The target was the quinol monooxygenase YgiN from Roseobacteraceae.

Target sequence: MYKFIITIDCQPGTRDRILAQAPEAQAATRAEPGCIAYDFYTCTDNPDRLVFVESWKDEAAHAFHMRQAHTQRFIAHHEQFHDRLTFETINVAST

Starting nanobody, numbered sequentially along its chain: DVQLVESGGGSVQAGGSLRLSCAASGKTDNISVYGWFRQAPGKEREGVAAGIAIWGRWYYADSVKGRFTVSLDNAENTVYLQMNSLKPEDTALYYCAASSEWHGFDNLESFVDYWGQGTQVTVSS

Modelled complex:
Amino acid sequence: MYKFIITIDCQPGTRDRILAQAPEAQAATRAEPGCIAYDFYTCTDNPDRLVFVESWKDEAAHAFHMRQAHTQRFIAHHEQFHDRLTFETINVAST
Amino acid sequence: DVQLVESGGGSVQAGGSLRLSCAASGKTDNISVYGWFRQAPGKEREGVAAGIAIWGRWYYADSVKGRFTVSLDNAENTVYLQMNSLKPEDTALYYCAASSEWHGFDNLESFVDYWGQGTQVTVSS
């Protein structure tokens, strides 16, 4: 399983412009082969913070997602409102 | 900590090609941004190409668009810069850079967490 968290600190007042497209982006992404989860979250006390939590069967499923036109359109839309992004890959160590 | 080691520099005639490598080692789990910078003698360091590795989304300086391509090998934690149609103006010391934060291509230098030591590229006419 390939999982990561993207935290977006949006320019003031712009988070809702991203959220307006979230239902369509989630529906299209969740229909892709290998998508396990594709969820958007808001911070309760920071009106400019948006968090994407994504889970994929493997890296190939995520690579397929990144090639989709709907994915590239959504990124092109919301990237214009970012002040900062951070990325966290979730690794579960096995012994 | 993260260490970046560049390789693949050298001399080539104009019109030629080179591929630079940047091997990342150490605690790279949260490194999601890579970039290439260059500095020619007597000039300020400039961004060449950079982007968000996990998205495979790479941005380029106008001077290199269509000629340079960045790629990533996740298994080896190695970032490549394929340089085609090289010009004498591309002569510079090329640096690899890494960060855990993305603030856009034009702001990357201010947020670089780790730098490599550089590899020399020389393009003769």
């Amino acid at each position: 399983m390939y999982k990561f968290i993207i935290t977006i600190d949006c320019q003031p007042g712009t988070r809702d412009r991203i959220l307006a497209q979230a239902p369509e982006a989630q529906a299209a992404t969740r229909a892709e082969p290998g998508c396990i989860a594709y969820d958007f979250y808001t911070c309760t006390d920071n009106p400019d913070r948006l968090v994407f939590v994504e889970s994929w069967k493997d890296e190939a499923a995520h690579a397929f997602h990144m090639r989709q036109a709907h994915t590239q359109r959504f990124i092109a839309h919301h990237e214009q409102f970012h002040d900062r992004l951070t990325f966290e890959t979730i690794n579960v160590a096995s012994t | 900590d993260v260490q970046l080691v560049e390789s693949g520099g050298g001399s080539v005639q104009a019109g030629g090609s080179l591929r630079l490598s940047c091997a990342a080692s150490g605690k790279t789990d949260n490194i999601s941004v890579y970039g290439w910078f260059r500095q020619a003698p007597g000039k300020e360091r400039e961004g060449v190409a950079a982007g968000i590795a996990i998205w495979g989304r790479w941005y380029y300086a106008d001077s290199v668009k269509g000629r340079f391509t960045v790629s990533l090998d996740n298994a080896e934690n190695t970032v490549y810069l394929q340089m085609n149609s090289l010009k004498p103006e591309d002569t510079a010391l090329y640096y690899c850079a890494a960060s855990s934060e993305w603030h856009g291509f034009d702001n990357l230098e201010s947020f670089v967490d780790y730098w490599g030591q550089g590899t020399q590229v020389t393009v003769s006419s």

All structures and outcomes here were computed rather than measured, with each change judged by how a predictive model rated the interface.

Round 1 changed Ile54 to Leu (Ile54Leu) in the nanobody's CDR2, and predicted binding was stronger. Isoleucine had rested against the target's Phe4, His62 and Phe87. Leucine kept these contacts and also reached target Ile6, while the binder's Val33 came against Phe87. Leucine branches farther from the backbone than isoleucine does, which probably suited this largely hydrophobic patch. The variant became the incumbent, the design to beat.

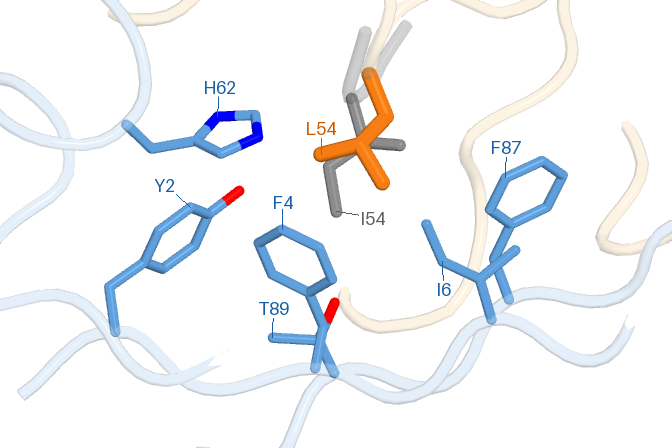
Ile54Leu near target Phe4, Ile6, His62 and Phe87, with the old side chain in gray, the new one in orange and target residues in blue. Here and below, any dashes link polar atoms that lie close in one sampled model; the text follows the consensus of the predictions, so the two can differ.

Round 2 combined Ser32His in CDR1 with Ala53Val in CDR2. The pair was superior by the score, and both changes were kept. Histidine lay against target Phe87 as serine had, perhaps offering the ring a broader surface, while neither residue at position 53 made steady contact. The binder's Asp29 and Asn30 lost hydrogen bonds to target Thr89, and Val33 left Phe87. The contacts therefore did not explain the gain, and neither change could be credited alone.

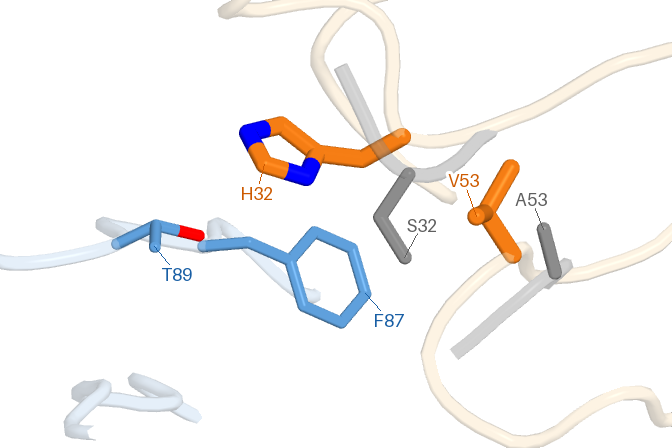
Ser32His and Ala53Val, with target Phe87 and Thr89.

His32Leu and Leu54Trp followed in round 3, giving much lower predicted affinity. Leu32 spread from target Phe87 onto Leu85 and Thr86, but Trp54 exchanged Phe4 for the helix residues His62 and Met66. Despite new hydrogen bonds elsewhere, the binder's Ile52, Trp55 and Arg57 lost their packing against Phe87, Ile6 and Ile75, respectively. The bulky indole may have displaced its neighbors in CDR2. The incumbent stayed.

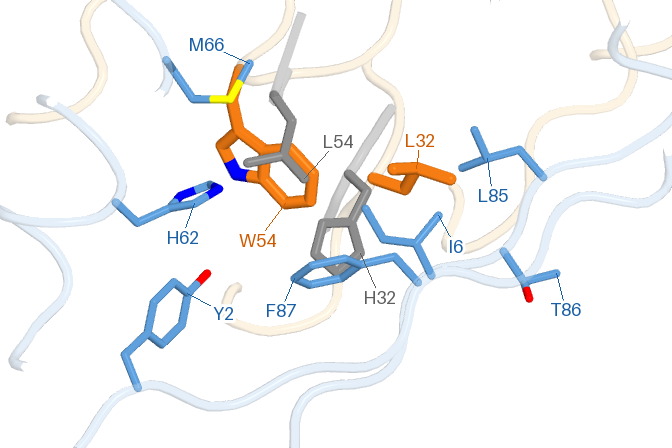
Leu54Trp and His32Leu, with the old binder laid onto the new pose, near target Ile6, His62, Met66 and Leu85 to Phe87.

Round 4 tested Ile52Phe with Tyr59Trp, both in CDR2, and the result was far inferior by the score. Phe52 still met target Phe87. Tyr59, however, had lain against target Glu79 and hydrogen-bonded to it, whereas tryptophan only grazed Leu85. The binder shifted, separating Leu54 from target Phe4 and Arg57 from Gln72 and Ile75. The enlarged side chains apparently did not fit the earlier arrangement, and both were discarded.

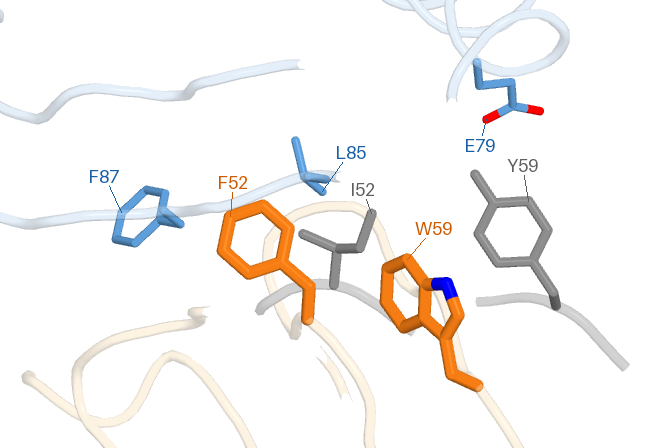
Ile52Phe and Tyr59Trp beside target Glu79, Leu85 and Phe87.

In round 5, Asn30Ser in CDR1 and Gly104Pro in CDR3 were together predicted to be helpful. Position 30 had no steady contact before or after. Proline settled against target Asp83, where glycine had made no lasting contact, and the binder's Glu101 formed a salt bridge with target Arg84. Proline restricts the backbone and may have steadied CDR3 beside this strand, although its effect was not separated from that of Ser30. This variant became the incumbent.

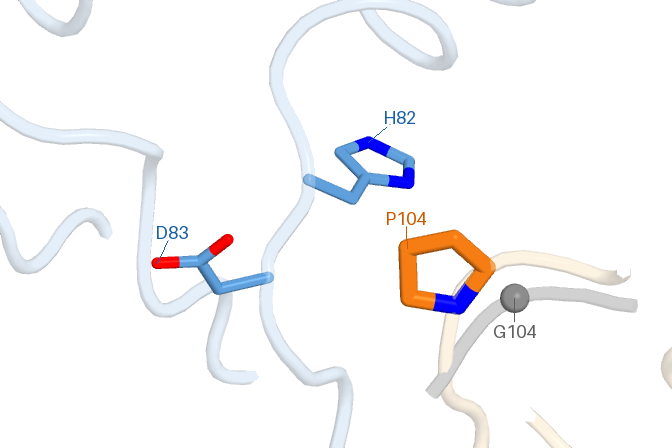
Gly104Pro next to target His82 and Asp83.

Round 6 paired Ile52Phe with Pro104Leu, and predicted binding was far weaker. Ile52 had touched target Phe87 and Pro104 had touched Asp83, but the model could not place the variant reliably, so its new contacts were unknown. Crowding at position 52 and a looser CDR3 were both plausible causes. Neither change was kept.

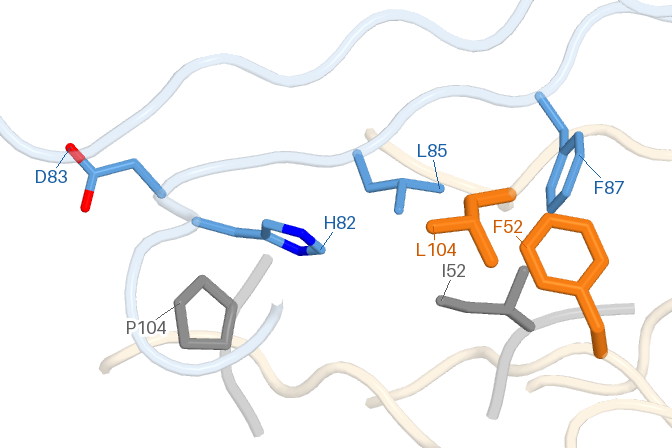
Ile52Phe and Pro104Leu, with target His82, Asp83, Leu85 and Phe87.

Ile52Thr and Glu101Gly, tried in round 7, were predicted to be very harmful, leaving the incumbent in place. Again no dependable binding arrangement emerged. Threonine offered less hydrophobic surface than the isoleucine that had met target Phe87. Glycine removed the CDR3 side chain that had lain against target Arg84 and Thr86 and paired with the arginine's positive charge. Either loss could have mattered.

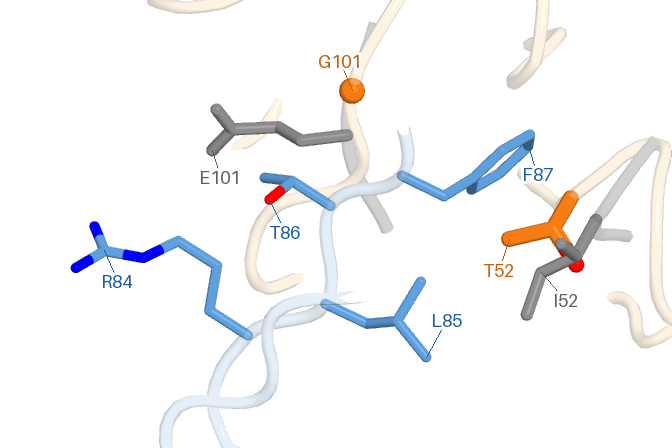
Glu101Gly and Ile52Thr near the target stretch from Arg84 to Phe87.

Round 8 introduced Ser100Gly and Trp102Gly into CDR3. Predicted affinity was lower, and the pair was dropped. Position 100 only brushed target Phe87 in either form. Gly102 preserved the backbone-to-backbone hydrogen bond with target Leu85, which needs no side chain, but lost tryptophan's packing against Leu85 and Phe87. Uncovering these hydrophobic residues was a likely cost, as was the flexibility of the added glycines.

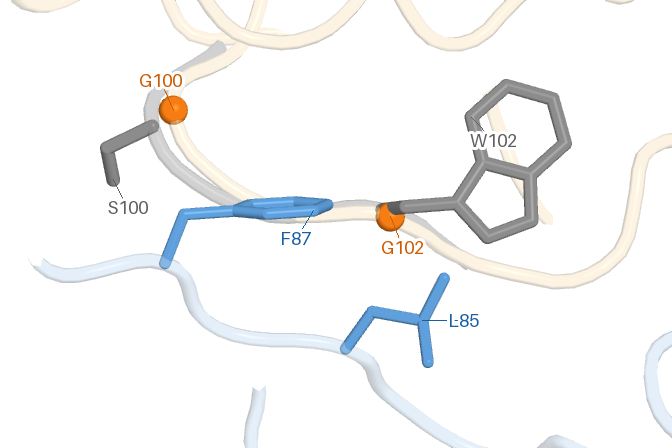
Trp102Gly and Ser100Gly beside target Leu85 and Phe87.

With Arg57Tyr in CDR2 and His103Tyr in CDR3, round 9 proved greatly inferior by the score. Arg57 had hydrogen-bonded to target Gln72, lain along Ile75 and formed a salt bridge with Glu79, all on one helix. Tyrosine kept only the Ile75 contact. Tyr103 still rested on target Arg84 but lacked histidine's hydrogen bond to the Asp83 backbone. Packing thus survived at both sites while polar interactions vanished, which probably explained the decline. The incumbent was retained.

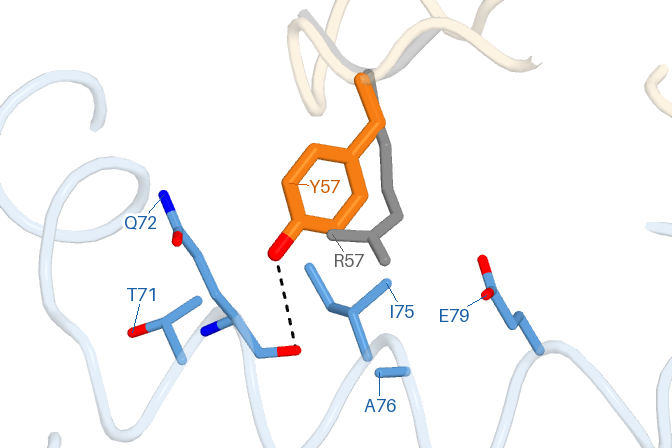
Arg57Tyr near target Gln72, Ile75, Ala76 and Glu79.

Round 10 brought His32Leu and Trp102Leu, for which predicted binding was much weaker. Both original rings had touched target Phe87, and Trp102 had also covered Leu85. The variant's position on the target was too uncertain to read new contacts. Flat rings may suit this surface better than branched chains, but the two effects could not be separated, and both changes were set aside.

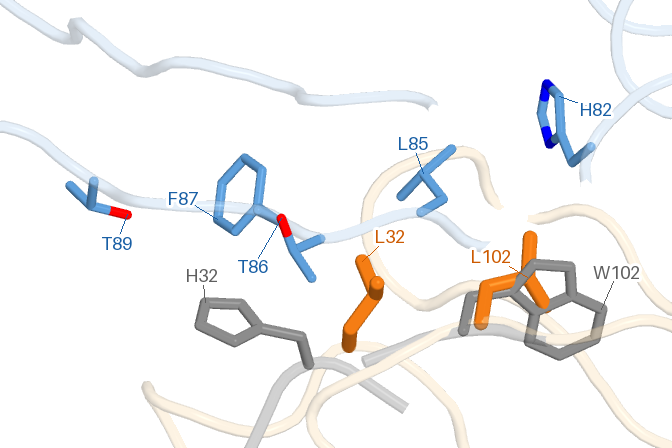
Trp102Leu and His32Leu, with target Leu85, Thr86 and Phe87.

Round 11 made the CDR2 changes Arg57Leu and Tyr59Gln, and predicted affinity fell sharply. Leucine touched target Gln72, Ile75 and Phe81 but could form neither of arginine's polar bonds. Gln59 lay against Phe81 and did not reproduce tyrosine's bond to Glu79. The binder's Trp55 also traded target His78 and His82 for Gln80 and Phe81. The new packing apparently could not compensate for leaving Glu79 without either partner, and the incumbent stood.

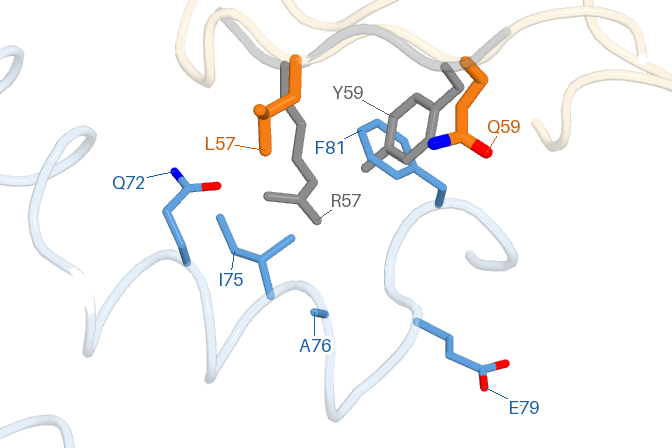
Arg57Leu and Tyr59Gln near target Gln72, Ile75, Glu79 and Phe81.

Leu54Ser and Arg57Pro came together in round 12. They were predicted to be strongly harmful and were not adopted. The model found no convincing placement for this binder. A small, polar serine was unlikely to replace leucine against target Phe4, Ile6 and Phe87, and proline had no side-chain donors for Gln72 or Glu79.

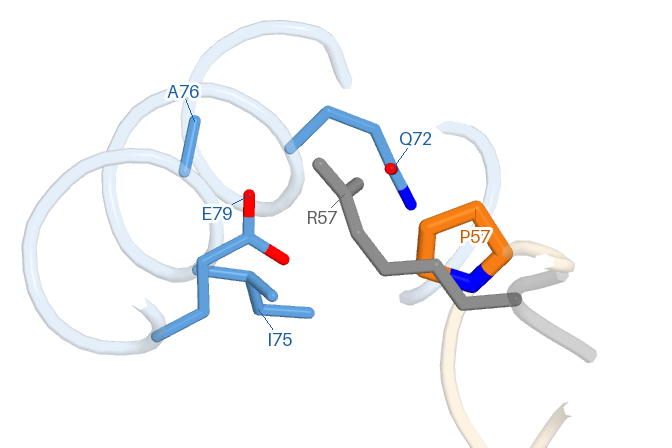
Arg57Pro, with the variant laid onto the earlier design's pose, near target Gln72, Ile75 and Glu79.

Round 13 tested Pro104Ile alone, and it was far inferior by the score. Isoleucine kept proline's contact with target Asp83 and even added a backbone hydrogen bond to it, using an amide hydrogen that proline lacks. The contacts did not account for the loss. Proline's value may have lain in shaping the loop, and it remained in the incumbent.

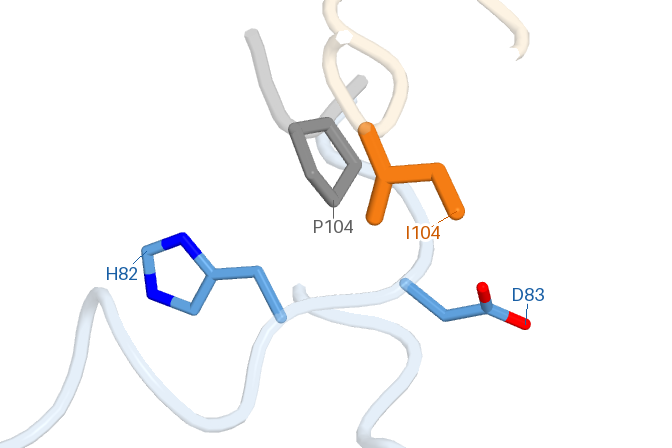
Pro104Ile beside target His82 and Asp83.

In round 14, Tyr59Arg with Pro104Leu gave weaker predicted binding. Arginine might have paired with the acidic target Glu79, yet it made no steady contact, and tyrosine's hydrogen bond and packing were gone. Leu104 touched target Asp83 and bonded to its backbone, as isoleucine had. That extra bond evidently did not offset what was lost, and the pair was rejected.

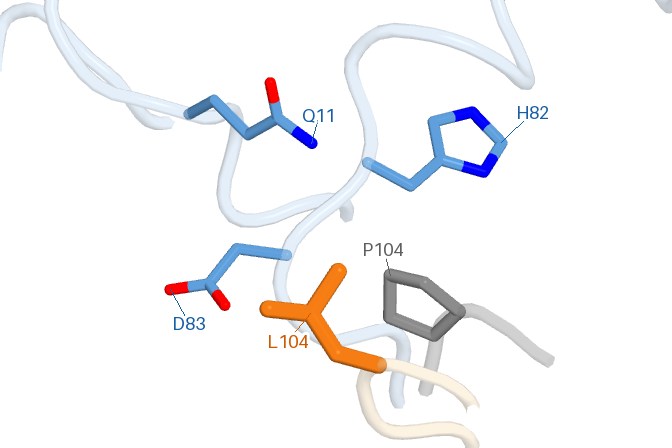
Pro104Leu with target Gln11, His82 and Asp83.

Round 15 combined Tyr59Phe and Pro104Val, and predicted affinity was much lower. Phenylalanine still leaned on target Glu79 but had no hydroxyl to bond with it. Valine made only glancing contact with target His82 and Asp83. The result was consistent with a role for the tyrosine hydroxyl, though replacing proline alone had already been costly in round 13. The incumbent was unchanged.

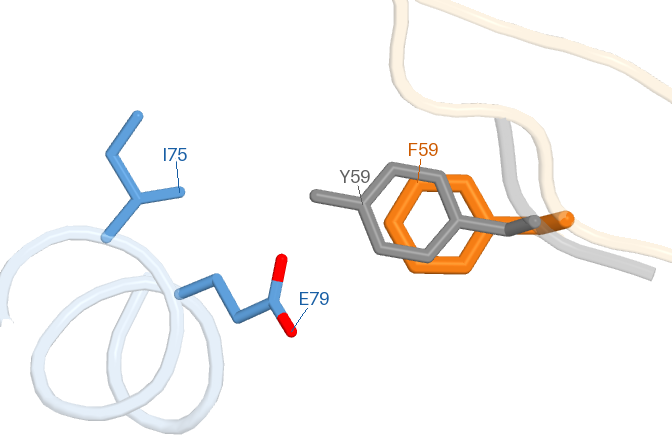
Tyr59Phe next to target Ile75 and Glu79.

Leu54Phe, the sole change in round 16, was predicted to be harmful. Phenylalanine retained target Phe4 and Phe87 but lost Ile6, the contact that leucine had added in round 1. Since isoleucine, phenylalanine and tryptophan all missed Ile6, shape seemed to matter more here than hydrophobic bulk. Leucine stayed.

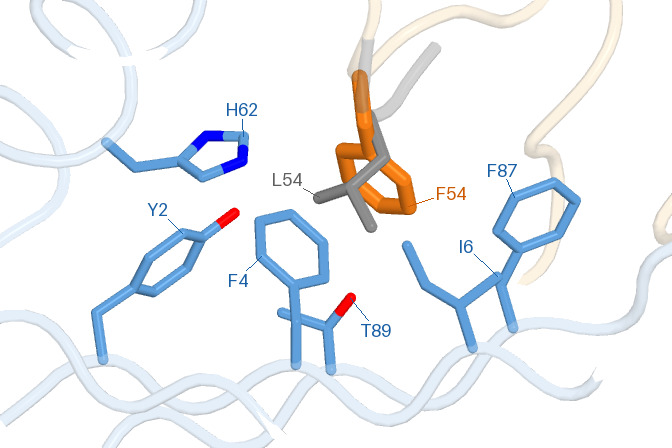
Leu54Phe among target Phe4, Ile6, His62 and Phe87.

Round 17 tried Ile52Trp by itself. Predicted binding was far weaker, and the change was discarded. The complex was too uncertain to show what replaced isoleucine's contact with target Phe87. Together with the earlier phenylalanine variants, this suggested that position 52 had little room for an aromatic ring.

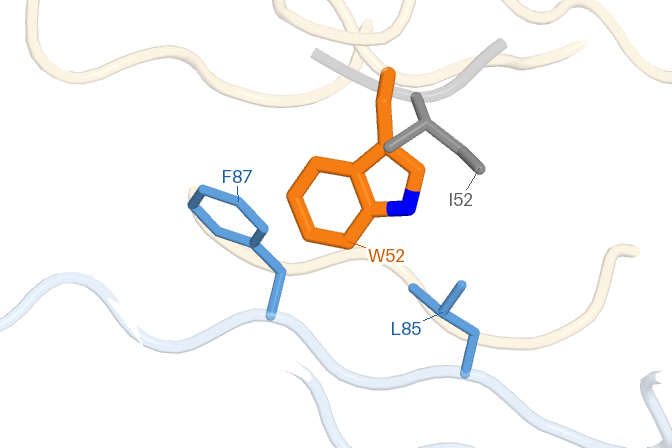
Ile52Trp near target Leu85 and Phe87.

Round 18 isolated Arg57Pro, which was predicted to be very harmful and left the incumbent standing. As in round 12, no reliable arrangement was found, so this change was sufficient without Leu54Ser. Proline removed the side chain that had engaged target Gln72, Ile75 and Glu79, and it may also have distorted the CDR2 backbone.

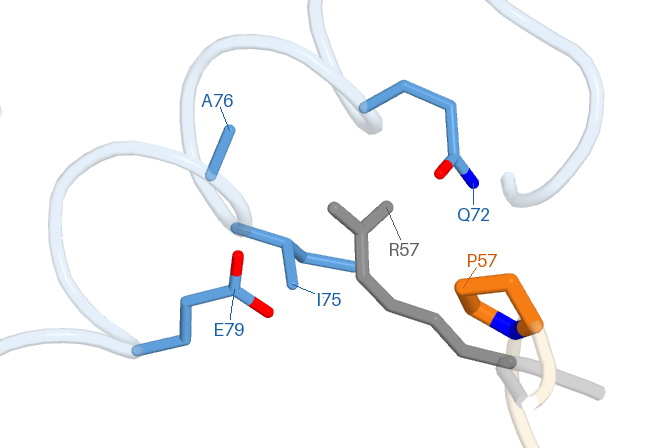
Arg57Pro, with the variant laid onto the earlier design's pose, beside target Gln72, Ile75, Ala76 and Glu79.

The best design overall was the one from round 5, carrying Asn30Ser, Ser32His, Ala53Val, Ile54Leu and Gly104Pro. Its interface was modelled with confidence, and its predicted binding was far stronger than that of the starting nanobody.

Final sequence: DVQLVESGGGSVQAGGSLRLSCAASGKTDSIHVYGWFRQAPGKEREGVAAGIVLWGRWYYADSVKGRFTVSLDNAENTVYLQMNSLKPEDTALYYCAASSEWHPFDNLESFVDYWGQGTQVTVSS

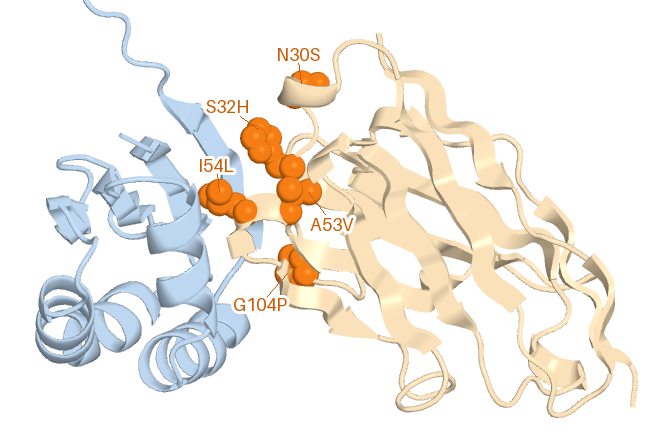
The whole final complex, with the target in pale blue, the binder in pale orange and the side chains that differ from the start as orange spheres.

Against this target, the predictions favored hydrophobic side chains of well-matched size around Phe4, Ile6 and Phe87. On the binder, that meant leucine at 54 and isoleucine at 52, with His32 and Trp102 also lying against Phe87. The binder's Trp55 spanned target Ile6, Met66, Ile75, His78, His82 and Leu85, although it was never varied. At the helix bearing target Gln72 and Glu79, the predictions favored long hydrogen-bond donors: the binder's positively charged Arg57 and the hydroxyl-bearing Tyr59. Along the target strand from Asp83 to Phe87, they favored an acidic Glu101 opposite Arg84, backbone pairing from Trp102, a hydrogen bond from His103 and a rigid proline at 104.

Single changes argued against tryptophan at 52, phenylalanine at 54, proline at 57 and isoleucine at 104. Paired changes, whose effects were harder to assign, argued against giving up the polar bonds to target Glu79 or stripping side chains from CDR3. Extra bulk or an additional hydrogen bond did not guarantee stronger predicted binding, and the predictions favored keeping both the close hydrophobic fit and the polar partners on either side of it.